The target is the hydrogenase maturation factor HypA.

Target sequence: MHELSIAEQILDIANEYSERENVKAVQEIELEIGSLSGIEVDALTFALDVVTKNTVLHNAKVTIIDVPARARCESCSHEFLLEDFFSPCPECGAFQTETIQGQELRVKSLIVNDG

Starting nanobody sequence, numbered sequentially: QVQLVESGGGVVQPGRSLRLSCAASGFTSSIWAMGWYRQAPGKQRELVARILTRKGKTNYADSVKGRFTISRDNSKNTMYLQMNSLKPEDTAVYYCAASEDLFTIYKYDYWGQGTQVTVSS

Here is the predicted structure of the unmutated complex.
């Protein structure tokens, strides 16, 4: 499962951070997931529940921040929300647009409280 | 100034083995993961195997599980890929890669030049 592999990498990130910062438990993890990332959030949440048992993330609150897709028109520089990959610029009608966000897949933050 | 140099590629018959090496210089403690990627002609580059530098945890693409083994020399910055039971579909340029960015999933910051592996009768 693609989401299982992502969940395992998220745990790897948390472990590496915890080792660097001498942290024994993470209280919250914030993930940025772009609407065009292709990630099924429910599947990822399930995979995280499975993968994080008996780890630094065992009781961590998982917060998923949806990042809506946005594009910039290459003709007029107008920025607009994308509903799909093929929307023309609503300002000038040009089809030459650049996706500027919406494909994120990252750990935004790890929240720890000092012991 | 991490530099990665692959070696060990070649032409072999199906069913045979090869061992790839990746020598790293300029390696720092900020490098937390290394991996092998491959790219066949006309296809996208794909992850083959990954190893975490600290704890040695490994992950494999489904297509190579049970046949390939990634490892690291504990005393240096050399990573290996043992490729057993090679098949024609394993033909590709193989790249060594290293990741420094801790928070972006699947990002590799440094890449080798690649070594060709050709499996043909």
């Amino acid at each position: 499962m693609h989401e299982l592999s992502i969940a395992e990498q998220i745990l790897d990130i948390a472990n590496e951070y915890s080792e660097r910062e001498n942290v024994k438990a993470v209280q919250e993890i914030e993930l940025e997931i772009g609407s065009l990332s292709g990630i099924e959030v429910d599947a990822l949440t399930f995979a995280l529940d499975v993968v994080t048992k008996n780890t630094v993330l065992h009781n961590a609150k998982v917060t998923i921040i949806d990042v809506p897709a946005r594009a910039r028109c290459e003709s007029c520089s107008h920025e607009f929300l994308l509903e799909d990959f093929f929307s023309p610029c609503p300002e000038c009608g040009a089809f030459q647009t650049e996706t500027i966000q919406g494909q994120e897949l990252r750990v935004k933050s790890l929240i720890v409280n000092d012991g | 100034q991490v530099q990665l140099v692959e070696s060990g590629g070649g032409v072999v018959q199906p069913g045979r083995s090869l061992r790839l090496s990746c020598a790293a210089s300029g390696f720092t403690s900020s490098i937390w993961a290394m991996g092998w990627y491959r790219q066949a002609p006309g296809k996208q580059r794909e992850l083959v195997a990954r190893i975490l530098t600290r704890k040695g945890k490994t992950n494999y693409a489904d297509s190579v599980k049970g046949r390939f083994t990634i490892s690291r020399d504990n005393s240096k910055n050399t990573m290996y890929l043992q490729m057993n039971s090679l098949k024609p579909e394993d033909t590709a340029v193989y790249y060594c890669a290293a990741s420094e960015d801790l928070f972006t999933i699947y990002k590799y910051d440094y890449w080798g030049q690649g070594t060709q592996v050709t499996v043909s009768s």

All complexes described are computed models, and every binding outcome is a prediction drawn from them.

Compared with the starting design, the binder carrying p.Ile105Asp shows a loss of predicted affinity. In CDR3, Ile105 lies against target Gln9, Ile10, Ile13, Leu105 and Arg106 and forms a backbone hydrogen bond with target Leu105. The mutant cannot be placed reliably, plausibly because burying a carboxylate among these largely nonpolar groups is costly.

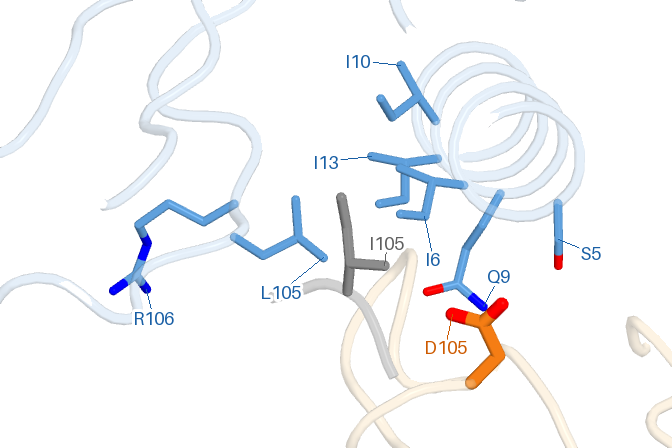
The mutation p.Ile105Asp is overlaid on the earlier pose, with the old side chain gray, the new one orange and target residues, including Ile10, Ile13 and Leu105, blue. The close-ups each come from a single predicted structure, whose polar contacts are dashed; the text follows the consensus of the predictions, so the two can differ.

With p.Leu52Lys, the binder is predicted to hold the target less tightly. Leu52 in CDR2 rests against target Asp12. Lysine might seem a natural partner for that acid, but no dependable complex emerges, perhaps because CDR2 is already crowded with positive charge.

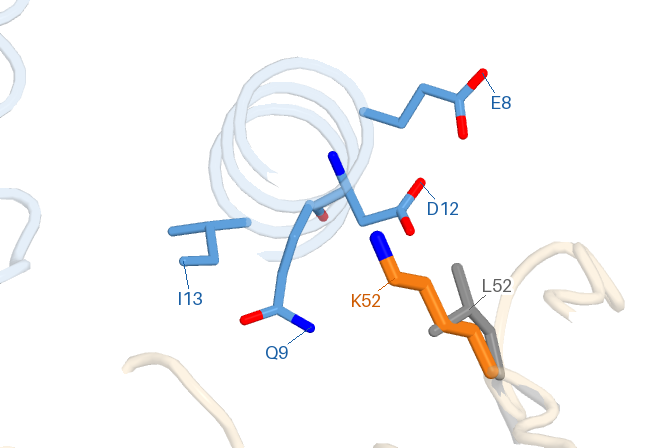
The mutation p.Leu52Lys is overlaid on the earlier pose near target Gln9, Asp12 and Ile13.

In the presence of p.Lys55Glu, modeled binding is diminished. Lys55 in CDR2 forms a salt bridge with target Glu19. The mutant's placement is uncertain, but reversing the charge probably turns attraction into repulsion.

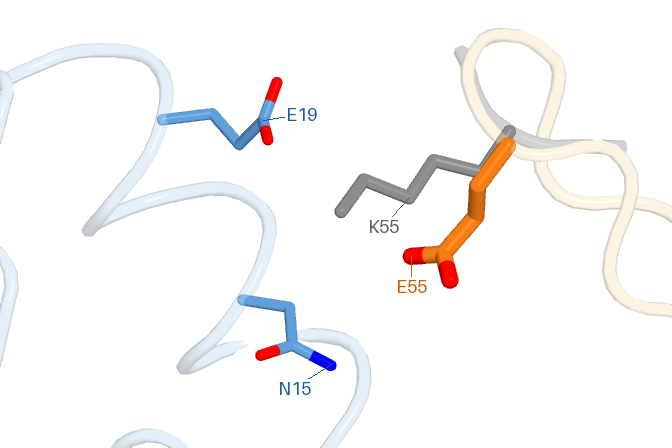
The mutation p.Lys55Glu is overlaid on the earlier pose near target Asn15 and Glu19.

The p.Phe103Trp mutant outperforms the starting design in predicted binding and becomes the working design. Both CDR3 residues contact target Ile13, Tyr17, Val107 and Leu110 and share a backbone hydrogen bond with Val107, so the indole may simply cover the same hydrophobic patch better. Elsewhere, binder Arg50 meets target Gln9, while binder Tyr106 loses its packing against target Leu105.

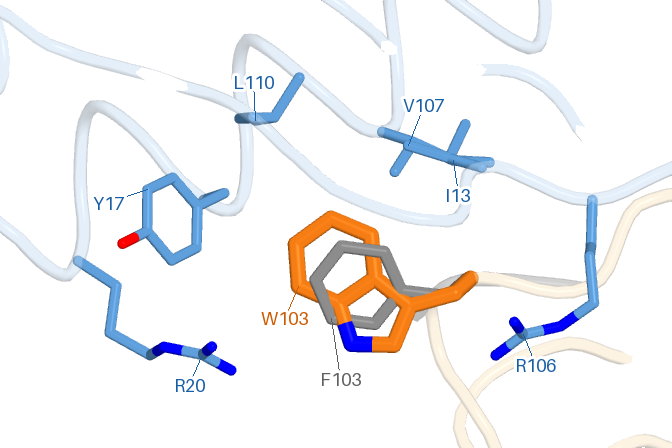
The mutation p.Phe103Trp is shown with target Ile13, Tyr17, Val107 and Leu110.

The mutation p.Leu102Phe yields a looser predicted binder than the working design. Leu102 in CDR3 sits against Ile13 and Glu16 on the target helix. The mutant has no well-defined binding mode, and the ring may be awkward to accommodate in this version of the binder.

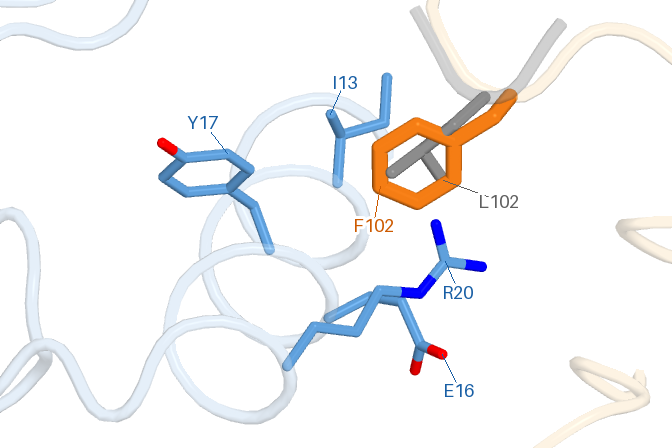
The mutation p.Leu102Phe is shown with target Ile13, Glu16, Tyr17 and Arg20.

Relative to the working design, the binder carrying p.Tyr106Val loses predicted affinity. Tyr106 in CDR3 pairs its backbone with that of Leu105 on a target strand. Valine could in principle keep this hydrogen bond, yet its model is unreliable, suggesting that the tyrosine side chain also matters.

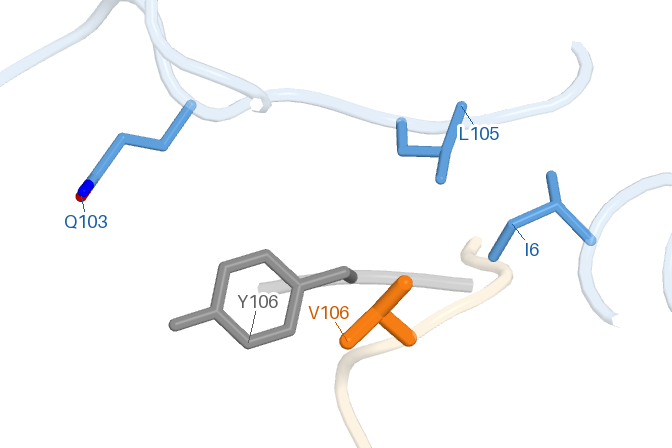
The mutation p.Tyr106Val is shown with target Ile6, Gln103 and Leu105.

With p.Trp32Glu, the binder is predicted to bind far more tightly, and the mutation is carried forward. Trp32 in CDR1 leans on target Glu16, whereas glutamate forms a salt bridge with target Arg20. Binder Arg54 also comes against Arg20 despite their like charges. The gain could reflect either the new charge pair or the removal of a bulky ring from a polar surface.

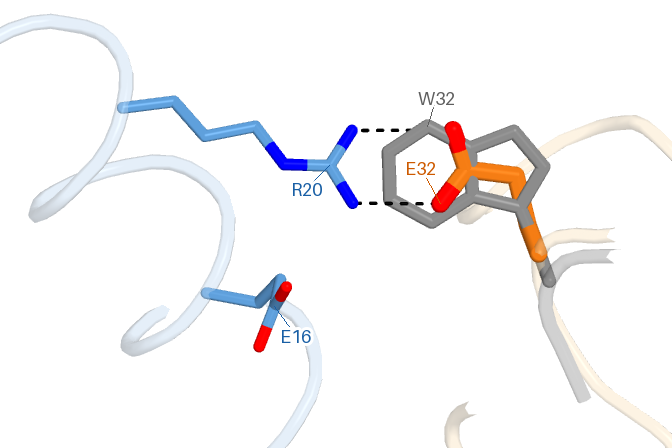
The mutation p.Trp32Glu is shown with target Glu16 and Arg20.

In the presence of p.Lys57Ser, computed binding is essentially unaffected, and lysine is retained. Both residues touch target Asp12 from CDR2, so a long, positive side chain seems dispensable here.

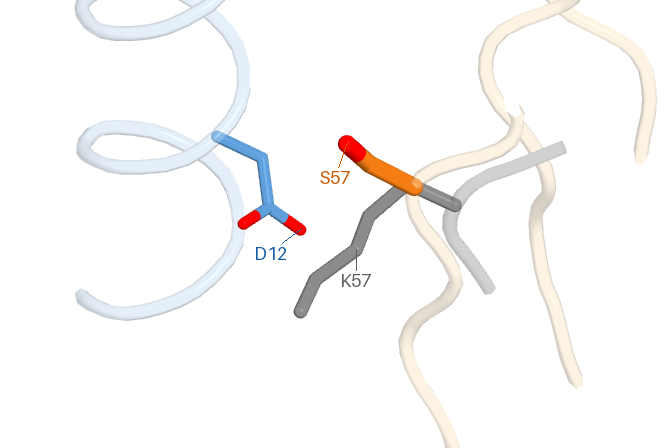
The mutation p.Lys57Ser is shown with target Asp12.

The p.Thr104Trp mutant falls far short of the working design in predicted binding. Thr104 in CDR3 only grazes target Leu105 and Arg106, while tryptophan presses against target Glu104 and Arg106. Binder Tyr106 gains contact with target Ile6 but loses its backbone bond to Leu105. Binder Ile105 also parts from target Ile13, and binder Asn59 loses its hydrogen bond to target Ser5. The added bulk seems to displace the loop from its seat.

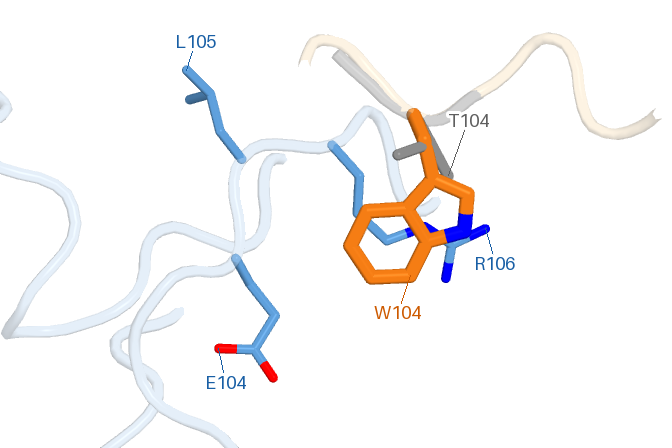
The mutation p.Thr104Trp is shown with target Glu104, Leu105 and Arg106.

The mutation p.Leu102Val produces a much looser predicted binder than the working design. Binder Leu102 now spans target Ile13, Glu16 and Tyr17. No trustworthy complex is obtained with valine, whose shorter, β-branched side chain probably cannot reach across this face of the helix.

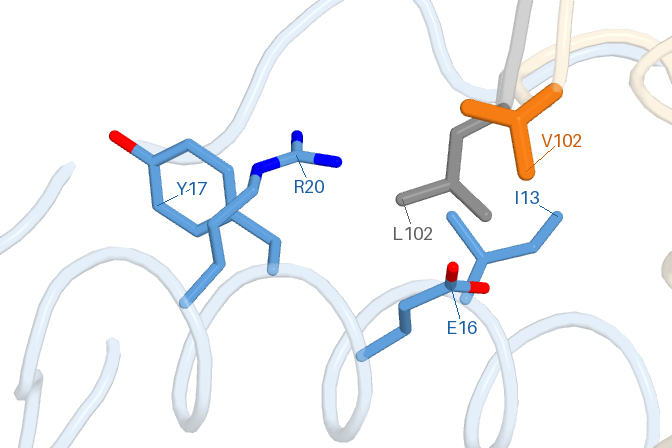
The mutation p.Leu102Val is shown with target Ile13, Glu16, Tyr17 and Arg20.

Compared with the working design, the binder carrying p.Lys107Pro gains predicted affinity, and the mutation is kept. The contact made by this CDR3 position shifts from target Gln103 to target Glu104. That shift alone explains little, but proline restricts the backbone and may steady the adjoining segment that pairs with the target strand.

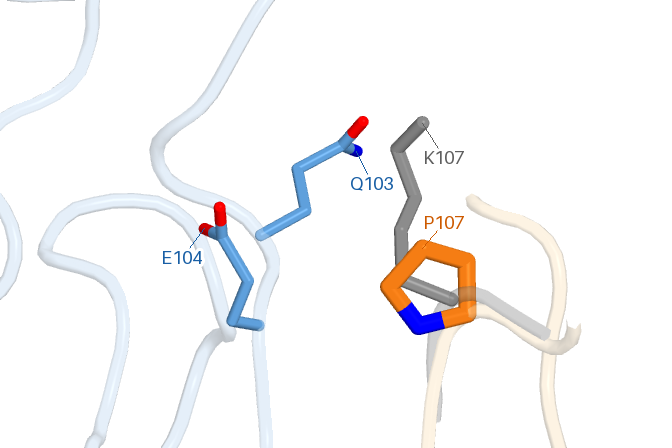
The mutation p.Lys107Pro is shown with target Gln103 and Glu104.

With p.Lys55His, the binder is expected to bind about as tightly, and the working design is unchanged. The salt bridge to target Glu19 gives way to packing and a hydrogen bond with target Glu16. One polar interaction with the acidic helix apparently substitutes for another.

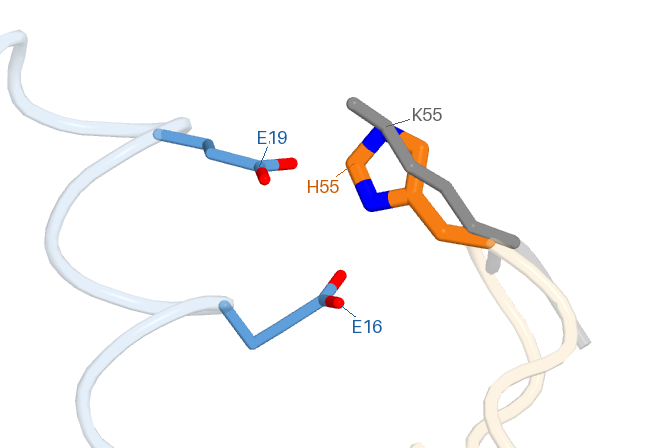
The mutation p.Lys55His is shown with target Glu16 and Glu19.

In the presence of p.Ile105Phe, predicted binding is greatly diminished. Phenylalanine keeps the backbone bond and the contacts with target Gln9, Ile10, Ile13 and Leu105, and adds target Val107. Binder Arg50 gains a hydrogen bond to target Gln9 and binder Leu52 reaches target Ile13, while binder Asn59 loses its bond to target Glu8. These contacts do not explain so large a loss, although the ring may fit poorly between helix and strand.

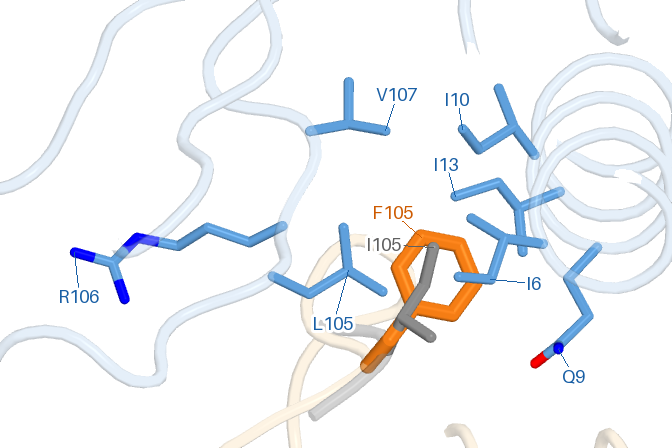
The mutation p.Ile105Phe is shown with target Gln9, Ile10, Ile13, Leu105 and Val107.

The p.Leu102Phe mutant, now built on a binder containing Glu32 and Pro107, roughly matches the working design in predicted binding and is not adopted. The ring keeps leucine's partners and adds target Arg20. Binder Arg50 and Arg54 gain polar links to target Gln9 and Glu19, respectively, but binder Ile105 leaves target Ile10. Given the earlier loss with this mutation, tolerance of the ring seems to depend on the surrounding sequence.

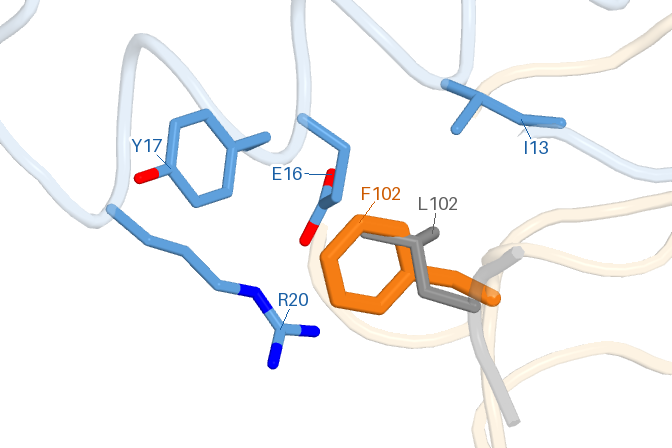
The mutation p.Leu102Phe is shown with target Ile13, Glu16, Tyr17 and Arg20.

The mutation p.Lys57Arg gives a binder predicted to be about as tight as the working design, so lysine stays. Arginine still touches target Asp12, reaches Asn15 and forms salt bridges with Glu16 and Glu19 on the same helix. Such surface charge pairs may barely repay the cost of shedding water.

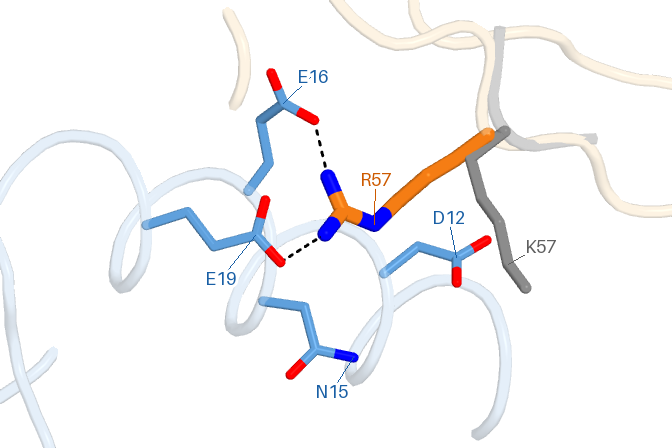
The mutation p.Lys57Arg is shown with target Asp12, Asn15, Glu16 and Glu19.

Relative to the working design, the binder carrying p.Trp103Tyr shows little change in predicted affinity, and tryptophan remains. Tyrosine preserves the backbone bond and the contacts with target Ile13, Tyr17 and Val107, but misses Leu110. Binder Leu102 and Ile105 lose target Tyr17 and Ile10, respectively, while binder Arg54 pairs with target Glu19. Both rings are larger than phenylalanine's and carry a polar group, which may suit this patch.

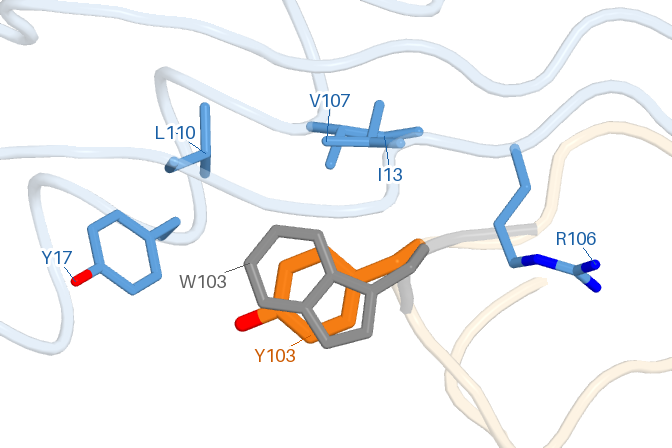
The mutation p.Trp103Tyr is shown with target Ile13, Tyr17, Val107 and Leu110.

With p.Lys55Asn, the binder is modeled to bind about equally well, and the mutation is not kept. Asparagine trades the salt bridge with target Glu19 for a hydrogen bond to target Glu16. As with histidine, a neutral hydrogen-bond donor appears sufficient.

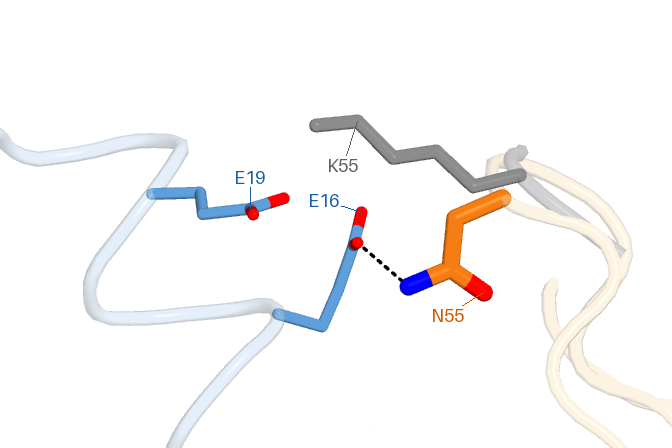
The mutation p.Lys55Asn is shown with target Glu16 and Glu19.

In the presence of p.Tyr106Glu, computed binding is weakened. Glutamate retains the backbone bond to target Leu105 and lies against that residue, but gives up tyrosine's contact with target Gln103. Binder Pro107 separates from target Glu104, while binder Ile105 gains target Ile6. Together with the valine result, this suggests that the aromatic ring helps position this end of CDR3.

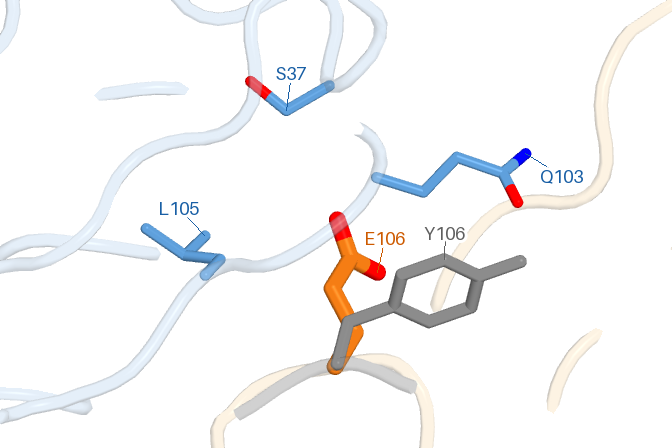
The mutation p.Tyr106Glu is shown with target Ser37, Gln103 and Leu105.

The p.Glu32Lys mutant is about level with the working design in predicted binding, and glutamate is retained. Lysine loses the salt bridge to target Arg20 and finds no stable partner. Binder Arg54 exchanges its like-charge approach to Arg20 for a salt bridge with target Glu19, binder Leu52 meets target Glu16, and binder Ile105 loses target Ile10. The earlier gain at position 32 therefore probably owes more to removing tryptophan than to adding an acid.

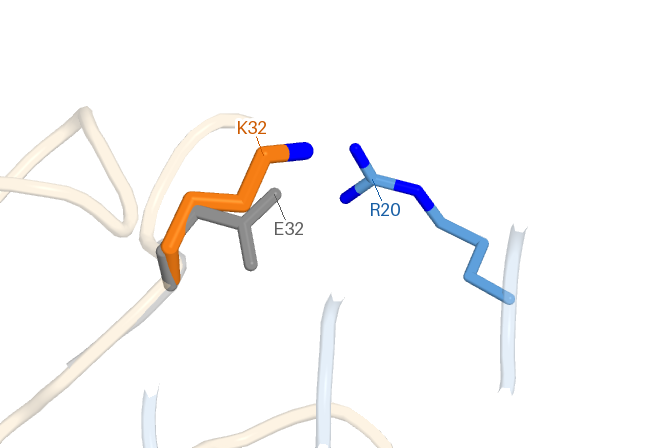
The mutation p.Glu32Lys is shown with target Arg20.

The best design of the series combines p.Trp32Glu, p.Phe103Trp and p.Lys107Pro and is predicted to bind far better than the starting nanobody.

Final sequence: QVQLVESGGGVVQPGRSLRLSCAASGFTSSIEAMGWYRQAPGKQRELVARILTRKGKTNYADSVKGRFTISRDNSKNTMYLQMNSLKPEDTAVYYCAASEDLWTIYPYDYWGQGTQVTVSS

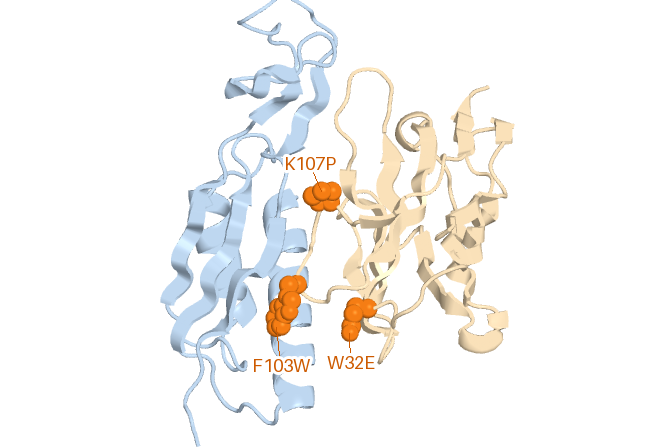
The final complex is shown with the target pale blue, the binder pale orange and the side chains introduced by p.Trp32Glu, p.Phe103Trp and p.Lys107Pro as orange spheres.

Against HypA, the predictions favor a CDR3 that bonds to the backbone of target Leu105 and Val107 while covering the hydrophobic surface between strand and helix. In the binder, this calls for isoleucine at 105, tryptophan or tyrosine at 103, leucine at 102, tyrosine at 106 and proline at 107. The changes to avoid are aspartate or phenylalanine at 105, valine at 102, valine or glutamate at 106, and tryptophan in place of the small threonine at 104. Phenylalanine at 102 is at best neutral.

Along the charged face of the target helix, the predictions allow more freedom, and extra salt bridges bring no dependable gain. Binder position 57 accepts lysine, arginine or serine, although 52 prefers leucine to lysine. The models favor a hydrogen-bond donor over an acid at 55, and a flexible polar residue of either charge over tryptophan at 32.